Nanobody mutations at the surface of a DUF6876 protein

The target is a DUF6876 domain-containing protein from Weeksellaceae, possibly a single domain of it: MRITDGVKAVADEEKCYWFLDAIVSYQFEEKFKNQEFQVWKIQRIEETKFKLSATNGNKKILVTQDIEYSDFFFSEFTIWKEGGVLLLPSEH

The starting binder is a nanobody: QVQLVESGGGLVQAGDSLRLACAASGITFSIRVMGWFRQAPGKEREYIARILWSGNLTYYADSVKGRYTISRDNAKNTAYLQMNSLKPEDTANYYCAALVFTESFGYVSAALYWGQGTQVTVSS

A model of the two together, with the target as the first chain:
């Protein structure tokens, strides 16, 4: 799997590599093997708590997971997975 | 290069507990996720538990949730799988796995490395 320079730059600046690690780790589950396009999000729900989610781009929820702690600065961050590549929506 | 060695498997009775260990060696600073798969004869490999290198996120398959706990010891580069209330259907070969990011030819790629497996057999 490849990661664009844009995704890497945000991960470096915001120290959110755990989000990339989580995305990639889910790809080894069976329900993700046939999902060619995925929209991954982290969304702040409290000061340090987030919700991680993925959809297939057609409003089908693939996974949600509560994140008990992250120091991520912004209220949300979105990464697309298209084929074997993680990219920012702006890089599409 | 990452090498993974599992230990702690064996034969136990239903209701017993076991603790598996997975020791990583080699270029361990590149490991991002450590976890466990299992495979029973004639079945597909199942991703049952994983923990991020940061330690802030764990995942469990529904089949083991509440009975298994994954943890890590950063000083020993070791992940542990505590398995409680074991059932005969938990019988499988258990594989440690490590997710590693690598750079090659100006690209960043991710690869999953495997241990050789350790057998867990739960008798009724």

The site combines a helical face, spanning the target's Y17 to F28, with the target's N-terminal strand and nearby K8. Initially, the binder's CDR1 and CDR2 lie against the helical face, where its R32 and R50 form salt bridges with the target's D21 and E29. CDR3 stretches from the target's V24 and F28 to R2, I3 and K8. Residues are numbered sequentially along each chain, without an antibody numbering scheme. All structures and effects here come from computational prediction, and none is measured in a laboratory. Each round mutates the best binder so far, called the parent.

The first round introduces A110Y in CDR3, which is predicted to be very helpful. The alanine only grazes the target's M1 and V24. The tyrosine packs against the target's M1, L20, D21 and V24, hydrogen-bonds to D21, including its backbone, and pairs its own backbone with that of M1. The ring probably fills space between strand and helix while the hydroxyl anchors it. Elsewhere, the binder's F37 picks up the target's F28, and CDR2 loses contacts with the target's Q65. This variant becomes the parent.

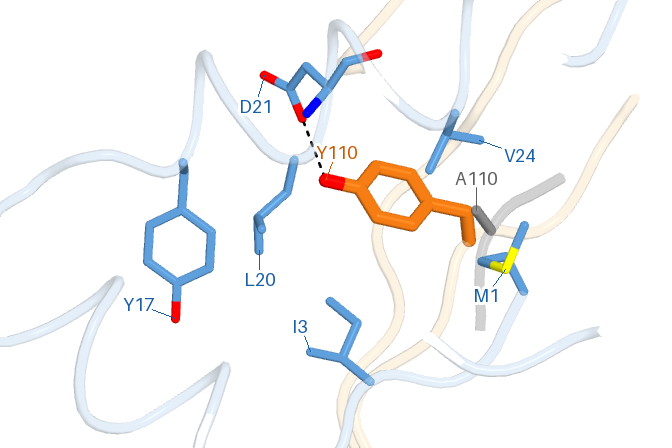
A110Y is shown with the target's M1, I3, L20, D21 and V24, with the old side chain in gray, the new one in orange and target residues in blue. Dashes in these pictures mark polar contacts in a single prediction; the text follows the consensus of the predictions, so the two can differ.

Next come F29S in CDR1 and L57I in CDR2, which together are expected to help. Binder position 29 has no lasting contact with the target before or after. At 57, leucine packs against the target's I67, while isoleucine also reaches W18. That extra hydrophobic contact may contribute, but neither mutation is tried alone, so the credit belongs to the pair. Both are carried forward.

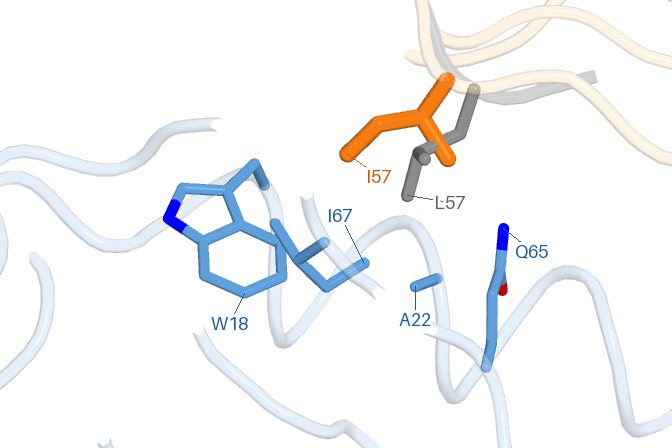
L57I is shown with the target's W18, A22, Q65 and I67.

T58S, also in CDR2, is predicted to be neutral. Threonine and serine both merely brush the target's Q65, so the lost methyl group seems to do little at the interface. The parent is unchanged.

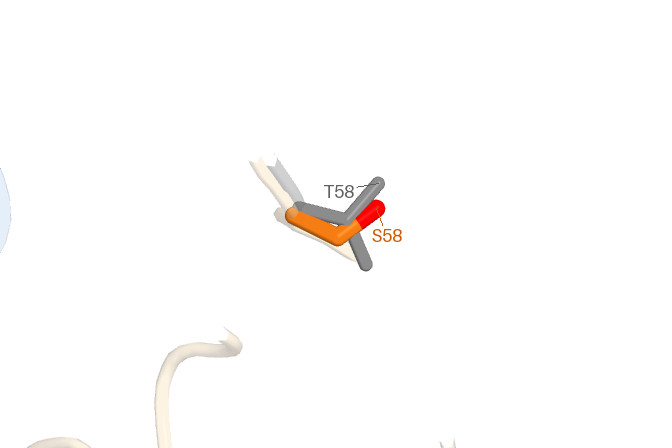
T58S is shown with no target residue near enough to be drawn.

Round four makes Y110K, a mutation expected to hurt severely. The parent's tyrosine packs against the target's I3, L20, D21 and V24, whereas the lysine variant cannot be placed reliably on the target at all. Lysine might seem a natural partner for the target's acidic D21, but a flexible, charged chain is probably a poor substitute for a ring among these hydrophobic neighbours.

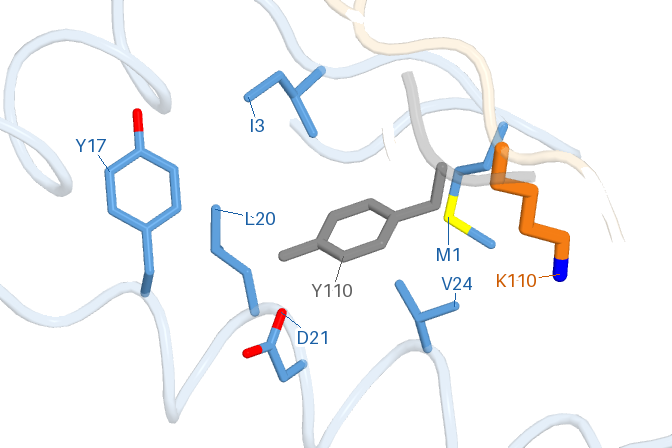
Y110K is shown with the target's M1, I3, L20, D21 and V24.

For L52Y in CDR2, the predicted effect is harmful. Leucine lies against the target's W18 and D21, and tyrosine against D21 and A22. The binder's V33, R50 and L99 also lose interactions with the target's S25. The larger ring may disturb the fit along the helix, and the parent keeps its leucine.

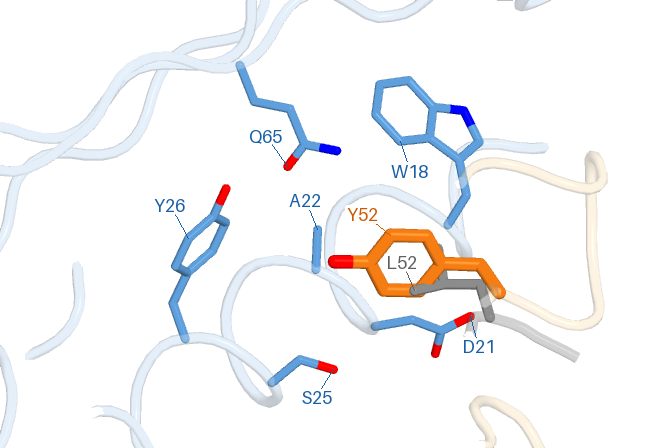
L52Y is shown with the target's W18, D21, A22 and S25.

Y110R is predicted to be very harmful. As with lysine, no dependable binding arrangement emerges to replace the tyrosine's packing and its hydrogen bonds to the target's M1 and D21. Arginine's flat, hydrogen-bonding tip apparently cannot stand in for the aromatic ring.

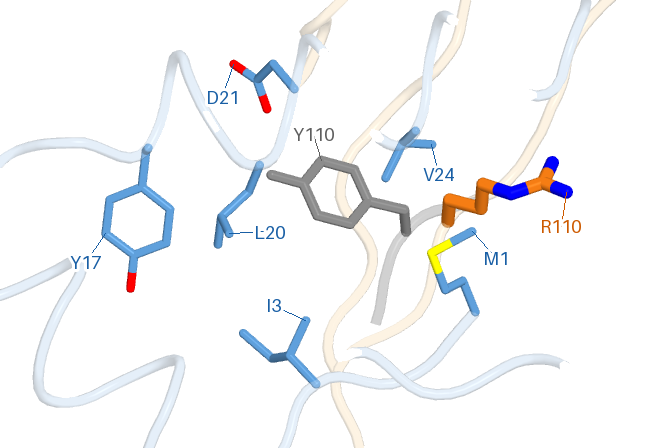
Y110R is shown with the target's M1, I3, L20, D21 and V24.

Round seven combines L52T with Y110R and is expected to hurt badly. The binder gives up the leucine that meets the target's W18 and D21 along with its tyrosine, and its placement is again uncertain. Since Y110R alone causes a large predicted loss, little can be learned about threonine at 52.

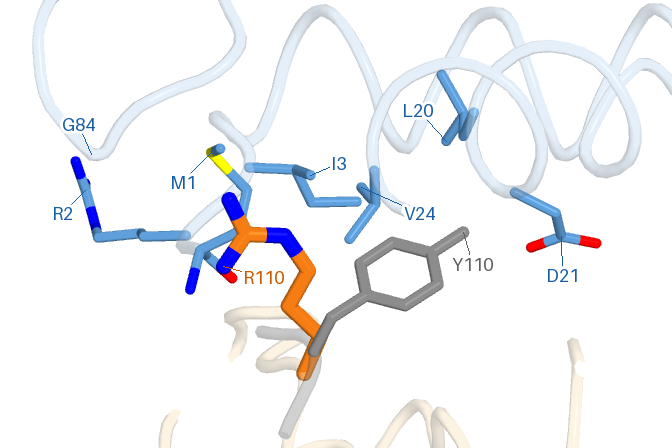
Y110R, with the variant laid onto the parent's pose, is shown with the target's M1, I3, L20, D21 and V24.

Two CDR3 mutations, L99F and Y110Q, are jointly predicted to be very harmful. L99 packs against the target's V24, S25 and F28, of which phenylalanine retains only F28. Glutamine at 110 makes only glancing contact with the target's M1, V24 and F28, and the hydrogen bonds to D21 disappear. Losing the tyrosine is a likely cause, given the earlier rounds, but the two effects cannot be separated. Neither mutation is kept.

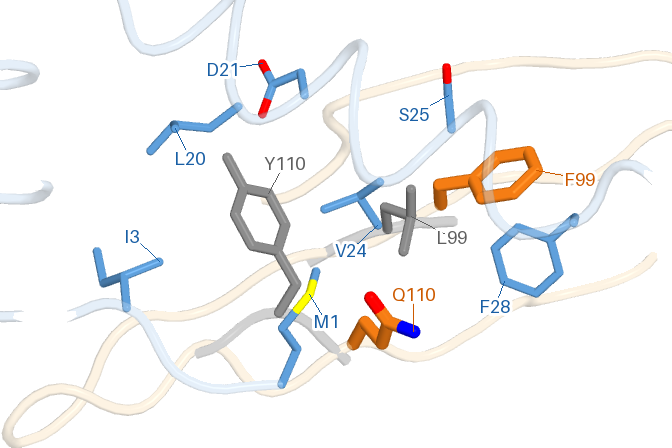
Y110Q and L99F are shown with the target's M1, L20, D21, V24, S25 and F28.

V108Y, in CDR3, is expected to help. Valine already packs against the target's I3 and K8 and forms a backbone hydrogen bond with I3. Tyrosine preserves these interactions and extends to the target's D5. A broad ring plausibly covers this patch, including the hydrocarbon part of the lysine, better than a short branched side chain. The binder's R50 also gains contacts with the target's F28 and the backbone of S25, although its L52 and I57 let go of the target's W18. This is the new parent.

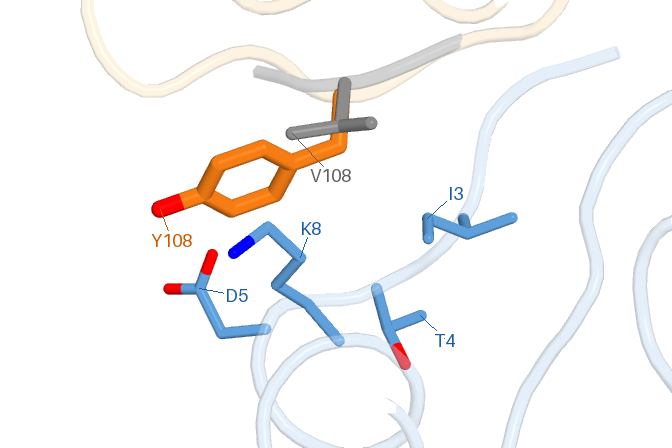
V108Y is shown with the target's I3, T4, D5 and K8.

In round ten, F101Y in CDR3 is predicted to be harmless. Phenylalanine packs against the target's I3, K8 and Y17, and tyrosine keeps I3 and Y17. The ring seems to do the useful work, and with no gain from the hydroxyl, the parent stands.

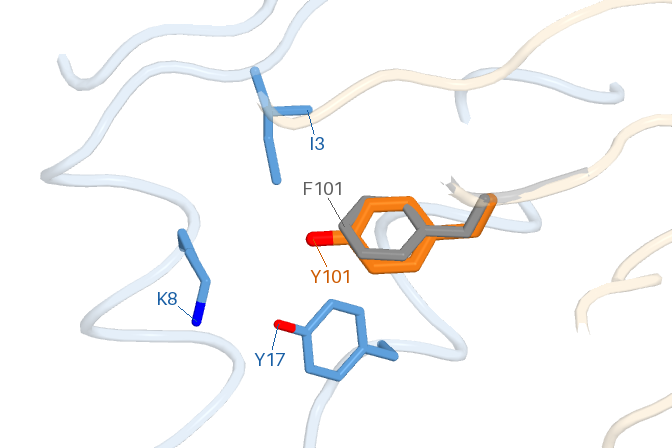
F101Y is shown with the target's I3, K8 and Y17.

Pairing L52I with F101D is expected to hurt. Isoleucine at 52 retains the leucine's contacts with the target's D21 and A22 and adds W18. Aspartate at 101, however, holds none of the ring's contacts with the target's I3, K8 and Y17. The binder shifts on the target, and its F37 leaves the target's F28. Replacing an aromatic group with a short, charged one is the more plausible cause, though neither mutation is isolated. The pair is dropped.

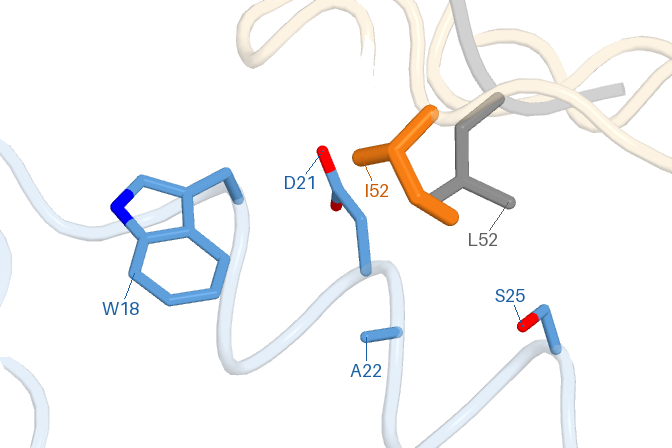
L52I is shown with the target's W18, D21, A22 and S25.

Y108F is predicted to make no appreciable difference. Phenylalanine keeps the backbone hydrogen bond to the target's I3 and the packing on I3 and K8, losing only D5. This suggests that the advantage over valine comes from the ring, with the hydroxyl and the D5 contact dispensable. The parent retains tyrosine.

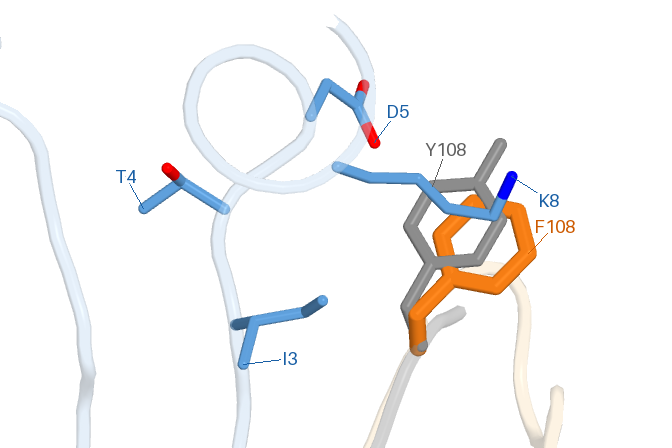
Y108F is shown with the target's I3, T4, D5 and K8.

Making Y107F and Y108F together is likewise predicted to be harmless. Either ring at binder position 107 packs against the target's R2, and F108 behaves as it does alone. Neither hydroxyl appears necessary along this strand, but removing them offers no improvement to carry forward.

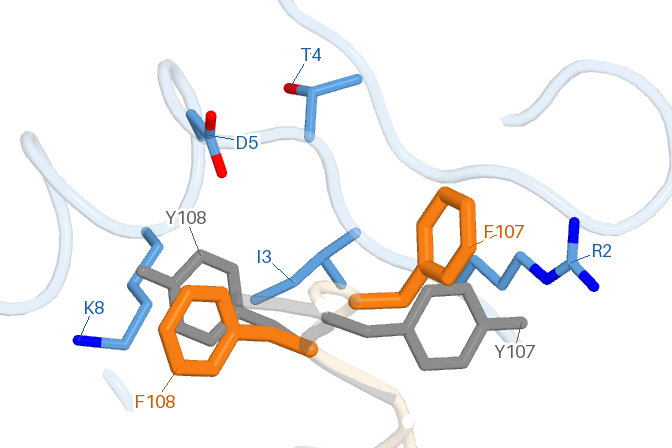
Y107F and Y108F are shown with the target's R2, I3, D5 and K8.

Y59G, in CDR2, is expected neither to help nor to hurt. The tyrosine packs against the target's Y26 and Q65 and hydrogen-bonds to Q65, while glycine makes no stable contact. The contacts do not explain why so large a deletion is tolerated, and they evidently can overstate a residue's importance. The parent stays as it is.

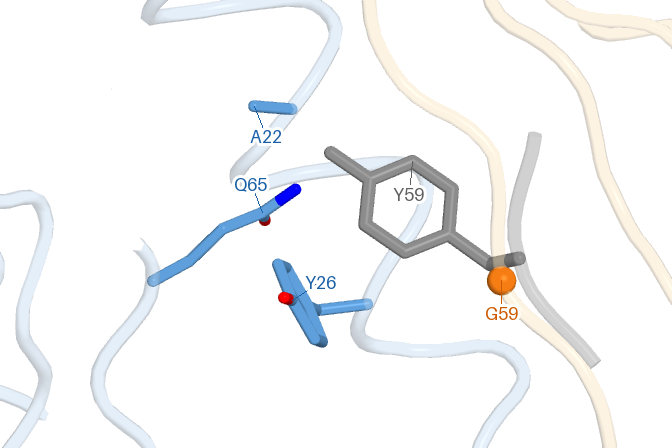
Y59G is shown with the target's A22, Y26 and Q65.

With L99I in CDR3, the prediction is again neutral. Isoleucine meets the same target residues as leucine, V24, S25 and F28, although some contacts elsewhere rearrange. This largely hydrophobic patch seems to accept either branching pattern, and the mutation is not adopted.

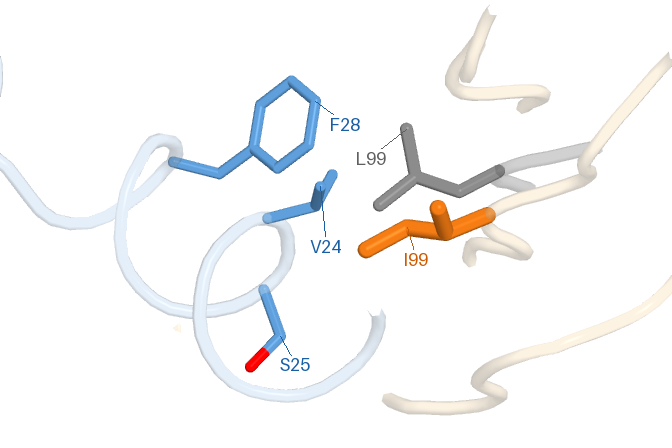
L99I is shown with the target's V24, S25 and F28.

Round sixteen applies Y110R to the parent that carries Y108, and it is predicted to be very harmful. Arginine packs only against the target's V24, giving up the tyrosine's contact with L20 and its hydrogen bonds to M1 and D21. The binder's R32 also loses its salt bridge with the target's D21. The added ring at 108 evidently cannot compensate, and the mutation is rejected.

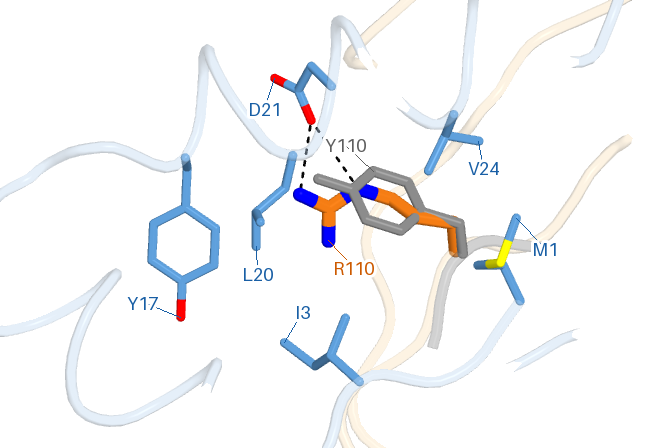
Y110R is shown with the target's M1, I3, L20, D21 and V24.

The best design overall is the parent from round nine, carrying F29S, L57I, V108Y and A110Y. Its interface is predicted with confidence, and it is expected to be a large improvement on the starting nanobody.

Its sequence is: QVQLVESGGGLVQAGDSLRLACAASGITSSIRVMGWFRQAPGKEREYIARILWSGNITYYADSVKGRYTISRDNAKNTAYLQMNSLKPEDTANYYCAALVFTESFGYYSYALYWGQGTQVTVSS

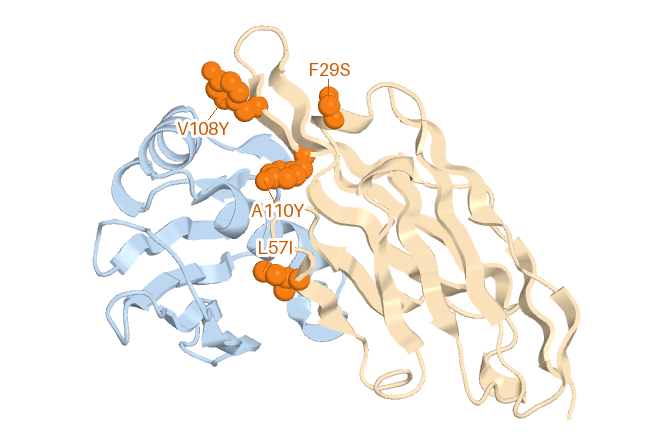
The final complex is shown with the target in pale blue, the binder in pale orange and the side chains that differ from the start as orange spheres.

The predictions favor a binder whose CDR3 lays aromatic side chains across the target's N-terminal strand and neighbouring helical face. Above all, they favor tyrosine at binder position 110, packed against the target's L20 and V24 and hydrogen-bonded to D21. Position 108 prefers a ring over the target's I3 and K8, with its backbone paired to I3. Phenylalanine and tyrosine serve about equally there and at 101 and 107, while 99 accepts leucine or isoleucine against the target's V24 and F28. Around this core, the modelled binder keeps leucine at 52 and salt bridges from its R32, R50 and E103 to the target's D21, E29 and K8, although the value of those bridges is untested. Binder positions 58 and 59 appear tolerant. The predictions argue against lysine or arginine at 110 and tyrosine at 52 and, less certainly because they appear only in pairs, against glutamine at 110 and aspartate at 101.